The starting design is a 71-residue helical minibinder directed at an HTH domain-containing protein from Bacillus haynesii.

Target sequence: MKGALQMTLDQRCIVILKKVIHTSSYVSLDELMEEFEFSQRTVYYDVEKINHWLQNQQLEELNYVRSAGFYLSQNSRPQINNKLYSLTS

Starting design: PSRAELERMLDELRESFAAALDLAEAEGGEQEYEEAQQAAQQNGEPPPPTRAERIFLAFQATKRAIERLLQ

A model of the two together, with the target as the first chain:
């Protein structure tokens, strides 16, 4: 296990996760790359960091559908958003 | 395998994933992919997966398999 466990998220992960939470449909890989000027590698790497952080919180991980992109169920979004907000503590 | 061993396997898998993504980016192949993408579009087919996407999908499948053993 790496030193500082994913108890917090870096800024790239935060902007990706916020985008998914606040989008009612899927967020495509291309949308993330274009909006944030991230490489495909960056997005996939950051998605795994997000998923590890979510898993450690026992929350839903990002769903990925090849033709559509990334998605979180509507039921999980409030809980995940609350955890994101608390990171400033 | 023990729970601690499975968790160590997940950590190693994450490190391998990061390394594989770095290698795929350094290898290039964008011209070859663009040609395959254009061919799929002309045939009305979905675009093929990129090397990075194939690495991501393989990683997720392996991670899920290890996680099932942890349940």
């Amino acid at each position: 296990m790496k030193g500082a466990l994913q108890m917090t998220l870096d800024q790239r992960c935060i902007v990706i996760l916020k985008k998914v939470i606040h989008t009612s449909s899927y967020v495509s890989l291309d949308e993330l790359m274009e909006e944030f000027e991230f490489s495909q590698r960056t997005v996939y790497y950051d998605v795994e960091k997000i998923n590890h952080w979510l898993q450690n919180q026992q929350l839903e991980e990002l769903n990925y559908v090849r033709s559509a992109g990334f998605y979180l169920s509507q039921n999980s979004r409030p809980q995940i958003n609350n955890k994101l907000y608390s990171l400033t503590s | 395998p023990s729970r601690a061993e499975l968790e160590r396997m997940l950590d190693e898998l994450r490190e391998s994933f990061a390394a594989a993504l770095d290698l795929a980016e350094a290898e290039g192949g964008e011209q070859e992919y663009e040609e395959a993408q254009q061919a799929a579009q002309q045939n009305g087919e979905p675009p093929p997966p990129t090397r990075a996407e194939r690495i991501f999908l393989a990683f997720q499948a392996t991670k899920r398999a290890i996680e099932r053993l942890l349940q």

Binder helices 1 and 3 lie against the target helix bearing Arg41, Tyr44, Tyr45 and Glu48. Helix 3 also covers the target's strand residues Tyr64 and Phe70 and, with the preceding loop, meets target Arg66. All structures and effects described here are computed rather than measured. Each mutant is made from, and compared with, the best design so far, called the working design; mutations always refer to the binder.

## Mutant 1: R14S

Binder Arg14, in helix 1, forms a salt bridge with target Glu48 and rests against His52. Against the working design, R14S loses on predicted affinity. Serine only grazes Glu48, so the missing charge pair and shorter reach probably explain the loss.

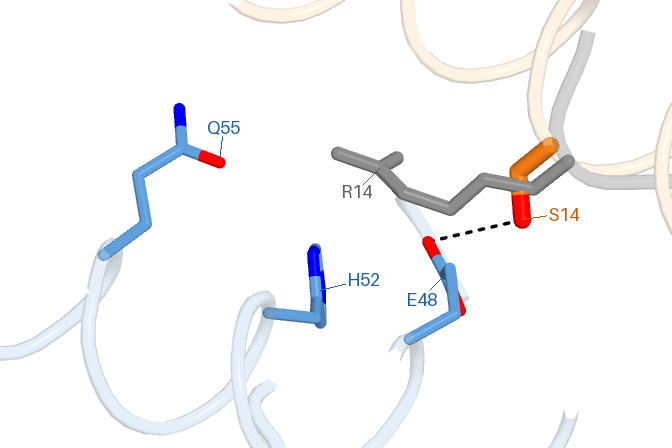
R14S near target Glu48, His52 and Gln55, with the old side chain gray, the new one orange and target residues blue. Dashes in these pictures mark polar contacts in a single prediction; some don't hold up in repeat predictions, and the text doesn't count them.

## Mutant 2: E25W

Binder Glu25, further along helix 1, lies against target Arg41. E25W tends to worsen modelled binding. Tryptophan still touches Arg41, which suggests that bulk is no substitute for a negative charge beside this arginine.

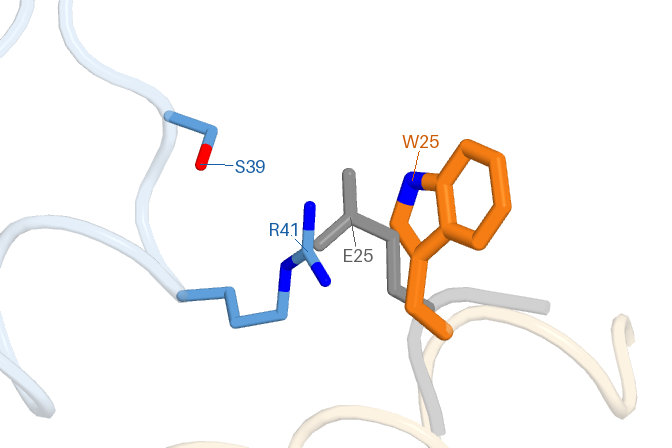
E25W beside target Ser39 and Arg41.

## Mutant 3: R14G/P49W/F56L

Binder Arg14 engages target Glu48 and His52, loop residue Pro49 touches target Arg66, and Phe56 in helix 3 sits among target Tyr44, Val47, Tyr64 and Phe70. The mutant is predicted to be a far weaker binder than the working design. Gly14 makes no lasting contact, Trp49 stays on Arg66, and Leu56 meets Glu48 but leaves Val47 and Phe70. A lost salt bridge and poorer hydrophobic filling may both contribute.

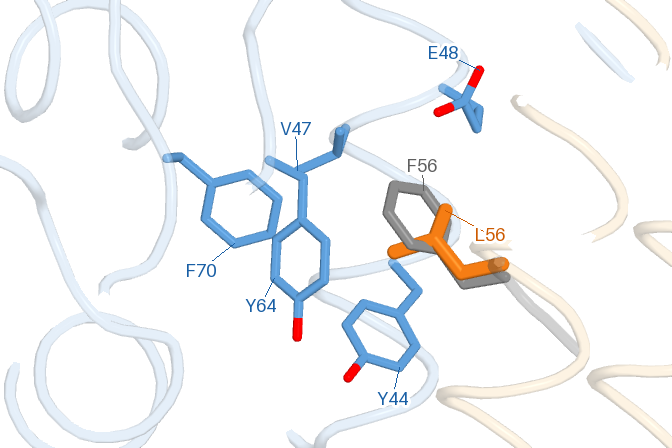
F56L among target Tyr44, Val47, Glu48, Tyr64 and Phe70.

## Mutant 4: A18K

Binder Ala18, in helix 1, touches target Tyr45. A18K ties with the working design on predicted affinity and is not retained. Lysine keeps the contact and adds a backbone hydrogen bond to Tyr45, while binder Lys63 loses its salt bridge to target Glu48. These changes may cancel.

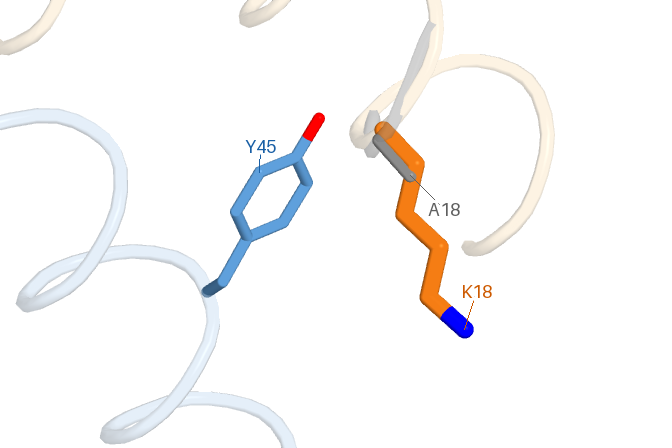
A18K next to target Tyr45.

## Mutant 5: L21I

Binder Leu21, in helix 1, nestles against target Arg41, Tyr44 and Tyr45. L21I is expected to worsen binding. Isoleucine retains only Arg41, probably because branching nearer the backbone keeps it from fitting against the tyrosine rings.

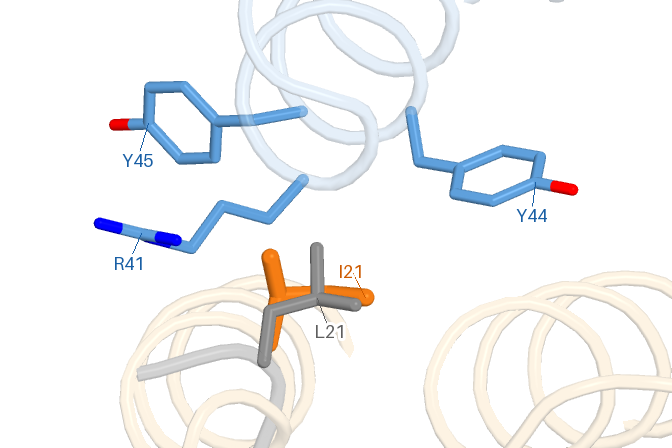
L21I with target Arg41, Tyr44 and Tyr45.

## Mutant 6: A52M

Binder Ala52, early in helix 3, contacts target Gln40 and Tyr44. The A52M mutant is predicted to be a stronger binder and becomes the working design. Methionine keeps these neighbors and extends to target Arg41. Binder Glu30 now meets target Ser39 and hydrogen-bonds to the Gln40 backbone, although binder Thr50 sits less snugly against Gln40. The longer, flexible side chain plausibly fills space that alanine leaves empty.

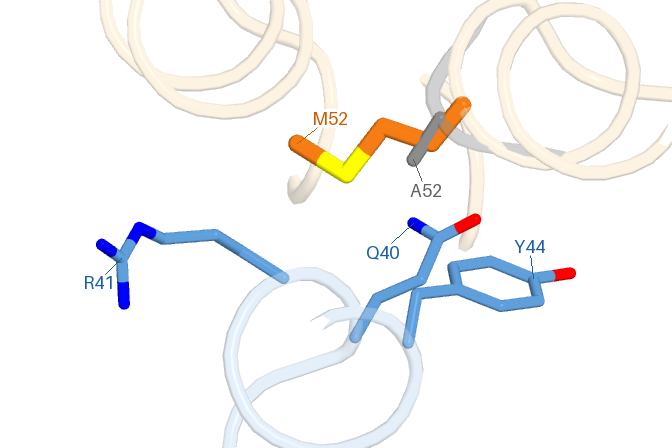
A52M with target Gln40, Arg41 and Tyr44.

## Mutant 7: L21I

With Met52 in place, binder Leu21 lies against target Tyr44 and Tyr45. Against this working design, L21I loses heavily on computed affinity. Isoleucine again touches only target Arg41, and binder Glu30 loses contacts with target Ser39 and Gln40. Side-chain shape appears to matter here, since leucine and isoleucine are equal in size and similarly hydrophobic.

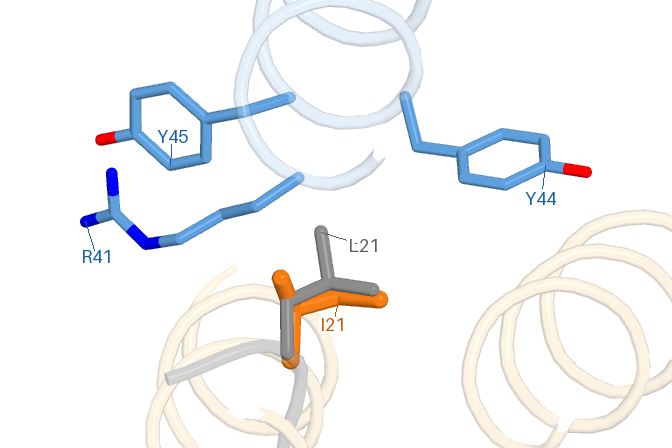
L21I beside target Arg41, Tyr44 and Tyr45.

## Mutant 8: Y33F/F56D/E67I

Binder Tyr33, in helix 2, touches target Leu29, Met33 and Gln40 and hydrogen-bonds to Asp30. Binder Phe56 occupies the hydrophobic patch around target Tyr44, while binder Glu67 hydrogen-bonds to target Gln55 near the like-charged Glu61. The mutant is predicted to be a far weaker binder. It cannot be placed reliably on the target, so its contacts are unknown. A charged aspartate in the hydrophobic patch is a plausible cause, but is not tested alone.

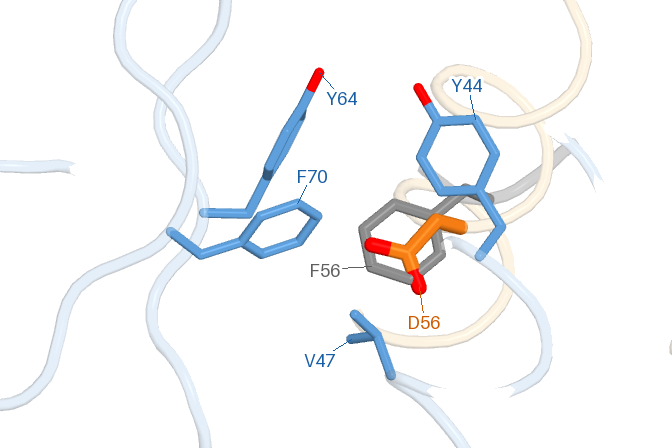
F56D near target Tyr44, Val47, Tyr64 and Phe70, with the mutant overlaid on the earlier design's pose.

## Mutant 9: D22E/Y33R/T50S

Binder Asp22, in helix 1, forms a salt bridge with target Arg41. Binder Tyr33 hydrogen-bonds to target Asp30 amid Leu29, Met33 and Gln40, and binder loop residue Thr50 hydrogen-bonds to Gln40. The mutant wins on predicted affinity and becomes the working design. Arg33 trades the tyrosine's contacts for a salt bridge with Asp30, Glu22 simply leans on Arg41, and Ser50 only brushes Gln40. Binder Glu25 gains a hydrogen bond to target Ser39. The new polar contacts may outweigh those lost, but no single mutation can take the credit.

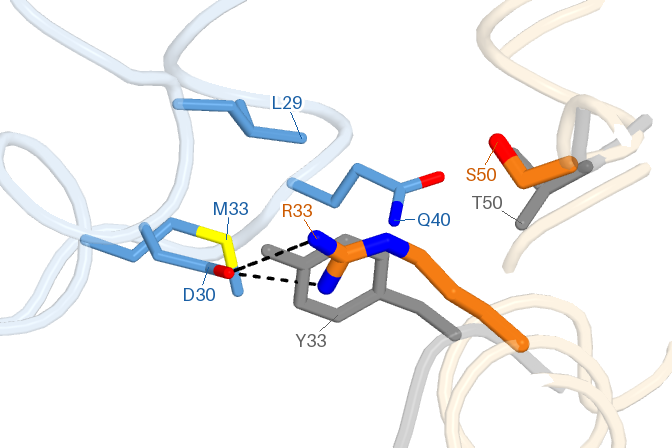
Y33R/T50S with target Leu29, Asp30, Met33 and Gln40.

## Mutant 10: E25K/E30R/R33E

Binder Glu25 engages target Ser39 and Arg41. In helix 2, binder Glu30 meets target Ser39 and the Gln40 backbone, and binder Arg33 pairs with target Asp30. Reversing all three charges is expected to worsen binding greatly. No dependable bound arrangement emerges. Repulsion is a likely reason, since Lys25 would face Arg41 and Glu33 would face Asp30.

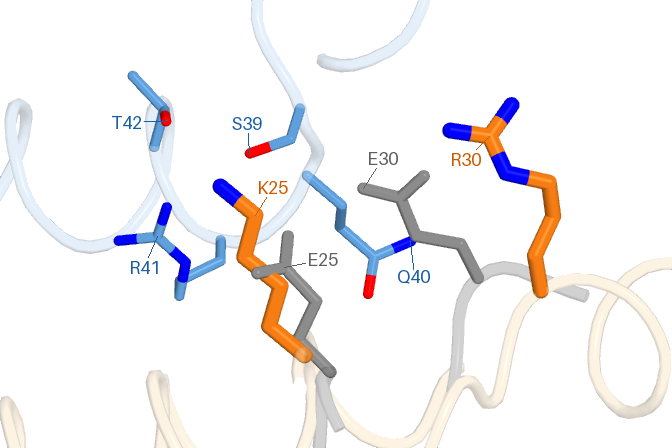
E25K/E30R near target Ser39, Gln40, Arg41 and Thr42, with the mutant overlaid on the earlier design's pose.

## Mutant 11: F56T

Binder Phe56 contacts target Tyr44, Val47, Tyr64 and Phe70. The F56T mutant is modelled as a weaker binder than the working design. Threonine reaches only Tyr44 and seems too small and polar to span the patch between the target's helix and strands.

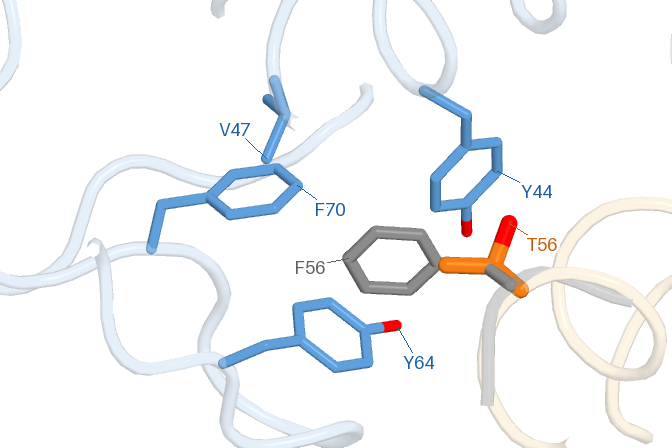
F56T among target Tyr44, Val47, Tyr64 and Phe70.

## Mutant 12: E30G/E53A/F59Y

Binder Glu30 meets target Ser39 and Gln40. In helix 3, binder Glu53 hydrogen-bonds to target Tyr64 and forms a salt bridge with Arg66, while binder Phe59 touches target Glu48. The mutant loses by a wide margin on predicted affinity. Gly30 disengages, Ala53 merely skims target Tyr44, and binder Pro47 loses its backbone hydrogen bond to Arg66. Tyr59 adds a hydrogen bond to Glu48, apparently too little to compensate.

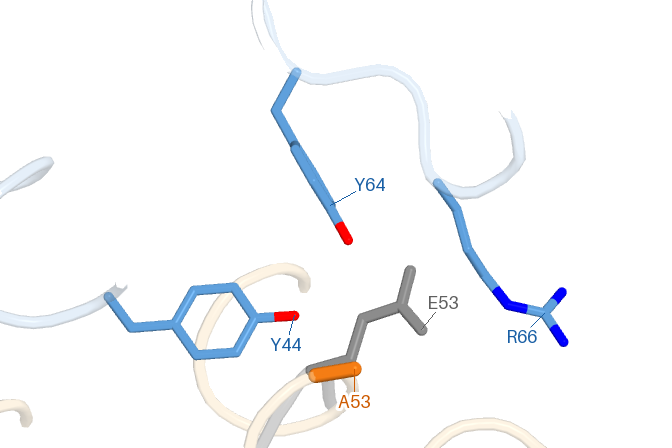
E53A with target Tyr44, Tyr64 and Arg66.

## Mutant 13: E30T

Binder Glu30 rests on target Ser39 and hydrogen-bonds to the Gln40 backbone. E30T tends to worsen computed binding. Threonine hardly reaches Gln40, suggesting that a short, neutral side chain cannot replace the carboxylate as a hydrogen-bond partner.

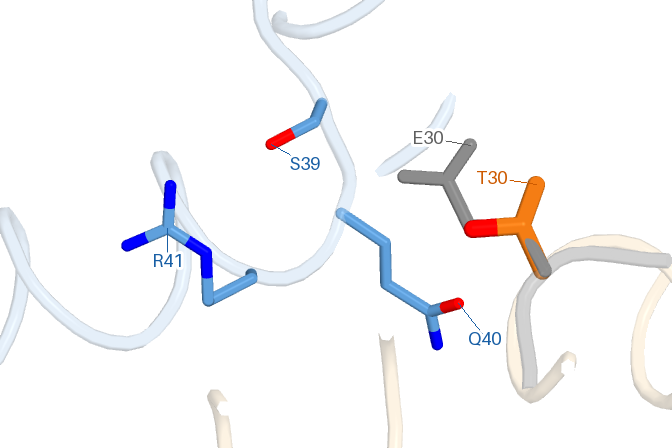
E30T beside target Ser39, Gln40 and Arg41.

## Mutant 14: E25D

Binder Glu25 hydrogen-bonds to target Ser39 and forms a salt bridge with Arg41. The E25D mutant is predicted to be a weaker binder. Aspartate keeps the salt bridge but misses Ser39, and binder Arg14 loses a hydrogen bond to target His52. Length therefore seems to matter here as well as charge.

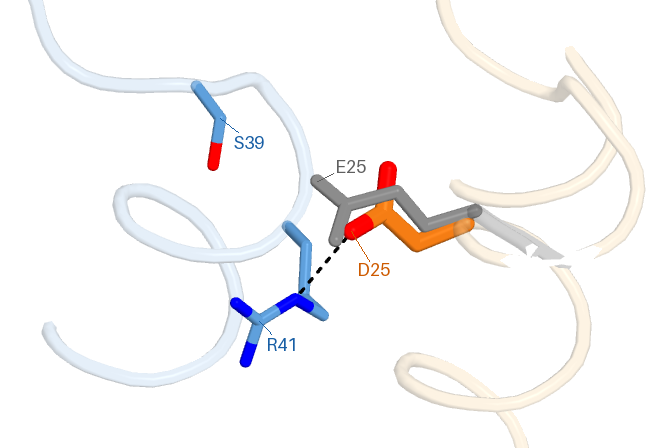
E25D beside target Ser39 and Arg41.

## Mutant 15: E53Y

Binder Glu53 hydrogen-bonds to target Tyr64 and pairs with the charge of Arg66. Against the working design, E53Y loses on modelled affinity. Tyrosine touches both residues but makes neither polar interaction. Its bulk may also disturb its neighbors, since binder Phe56 leaves target Phe70 and binder Leu57 leaves target Tyr64.

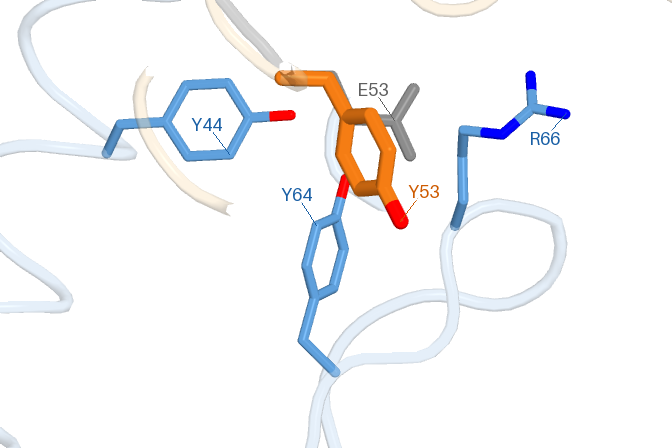
E53Y with target Tyr44, Tyr64 and Arg66.

## Mutant 16: E30G/R33E/Q37E

Along helix 2, binder Glu30 meets target Ser39 and Gln40, while binder Arg33 forms a salt bridge with target Asp30, which binder Gln37 only grazes. Together the mutations are expected to worsen binding. None of the new residues holds a lasting target contact, so the loss probably reflects the release of this helix's polar anchors.

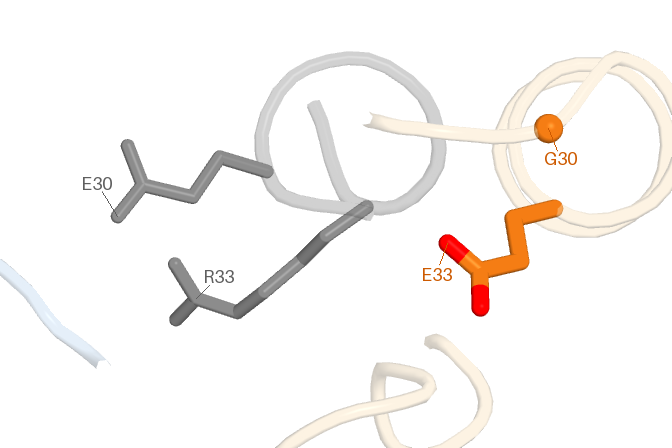
E30G/R33E, with the old binder overlaid on the new pose and no target residue near enough to be drawn.

## Mutant 17: F17Y

Binder Phe17, in helix 1, lies against target Tyr44 and Glu48. F17Y is about equal to the working design in predicted binding and is not retained. Tyrosine keeps the Glu48 contact and hydrogen-bonds to the Tyr44 backbone. Binder Phe56 meanwhile loses touch with target Val47 and Phe70, perhaps offsetting the new bond.

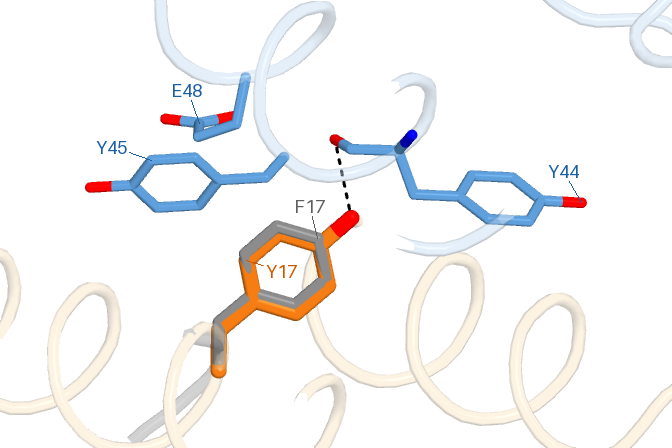
F17Y with target Tyr44, Tyr45 and Glu48.

## Mutant 18: R14S/E22Q/E25D

Along helix 1, binder Arg14 engages target Glu48 and His52, binder Glu22 touches target Arg41, and binder Glu25 links target Ser39 and Arg41. The mutant loses on predicted affinity. Ser14 falls out of contact, while Gln22 and Asp25 touch Arg41 without a salt bridge. R14S and E25D are each unfavorable alone and probably contribute; the effect of E22Q is unresolved.

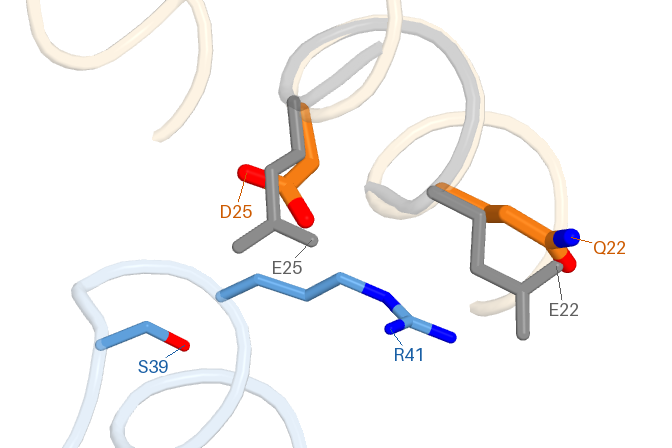
E22Q/E25D beside target Ser39 and Arg41.

## Mutant 19: E30D

Binder Glu30 contacts target Ser39 and hydrogen-bonds to the Gln40 backbone. E30D tends to leave modelled binding unchanged and is not retained. Aspartate gives up Ser39 but still hydrogen-bonds to Gln40. Given the result with threonine, a carboxylate able to bond to Gln40 may matter more than exact length.

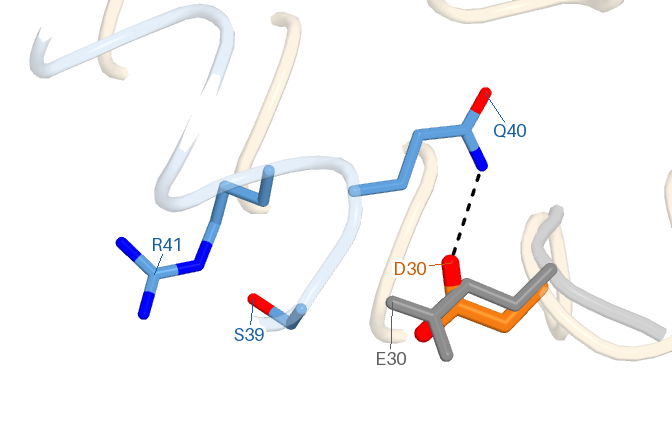
E30D beside target Ser39, Gln40 and Arg41.

## Final design and target preferences

The best design is mutant 9, which carries D22E/Y33R/T50S/A52M relative to the start and is predicted to bind far better than the starting design, with a confidently modelled interface.

Final design: PSRAELERMLDELRESFAAALELAEAEGGEQEREEAQQAAQQNGEPPPPSRMERIFLAFQATKRAIERLLQ

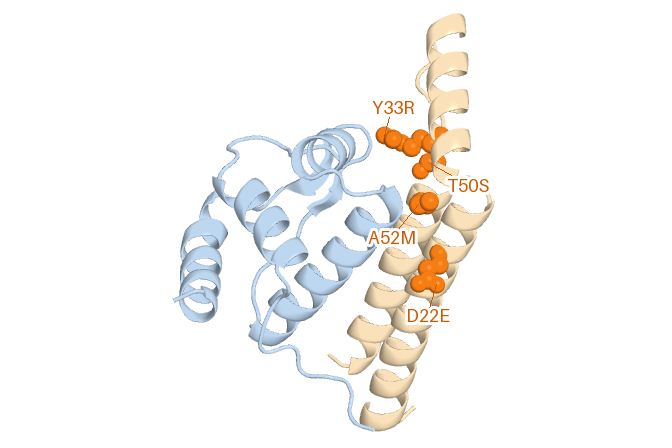
The whole final complex, with the target pale blue, the binder pale orange and side chains that differ from the start as orange spheres.

At the center of the interface, the predictions favor well-fitted hydrophobic side chains around target Tyr44. Binder Phe56 spans to target Val47, Tyr64 and Phe70, binder Leu21 meets target Tyr45, and methionine serves better than alanine at binder position 52. Nearby, binder position 17 tolerates tyrosine and position 18 tolerates lysine, with no evident gain.

Around this core, they favor complementary charges with enough reach: binder Arg14 opposite target Glu48, binder Glu25 opposite target Arg41 and Ser39, and binder Glu53 opposite target Arg66 and Tyr64. Either acidic residue suits binder position 30, beside target Gln40. Binder Arg33 opposite target Asp30 fits the same pattern, though it is tested only alongside other mutations.

The predictions argue against isoleucine at binder position 21, a small polar residue at 56, short neutral residues at 14 or 30, aspartate at 25, and reversing the charges at 25, 30 and 33 together. They also disfavor aromatic replacements for binder Glu25 or Glu53, which keep touching the target's arginines but no longer complement their charge.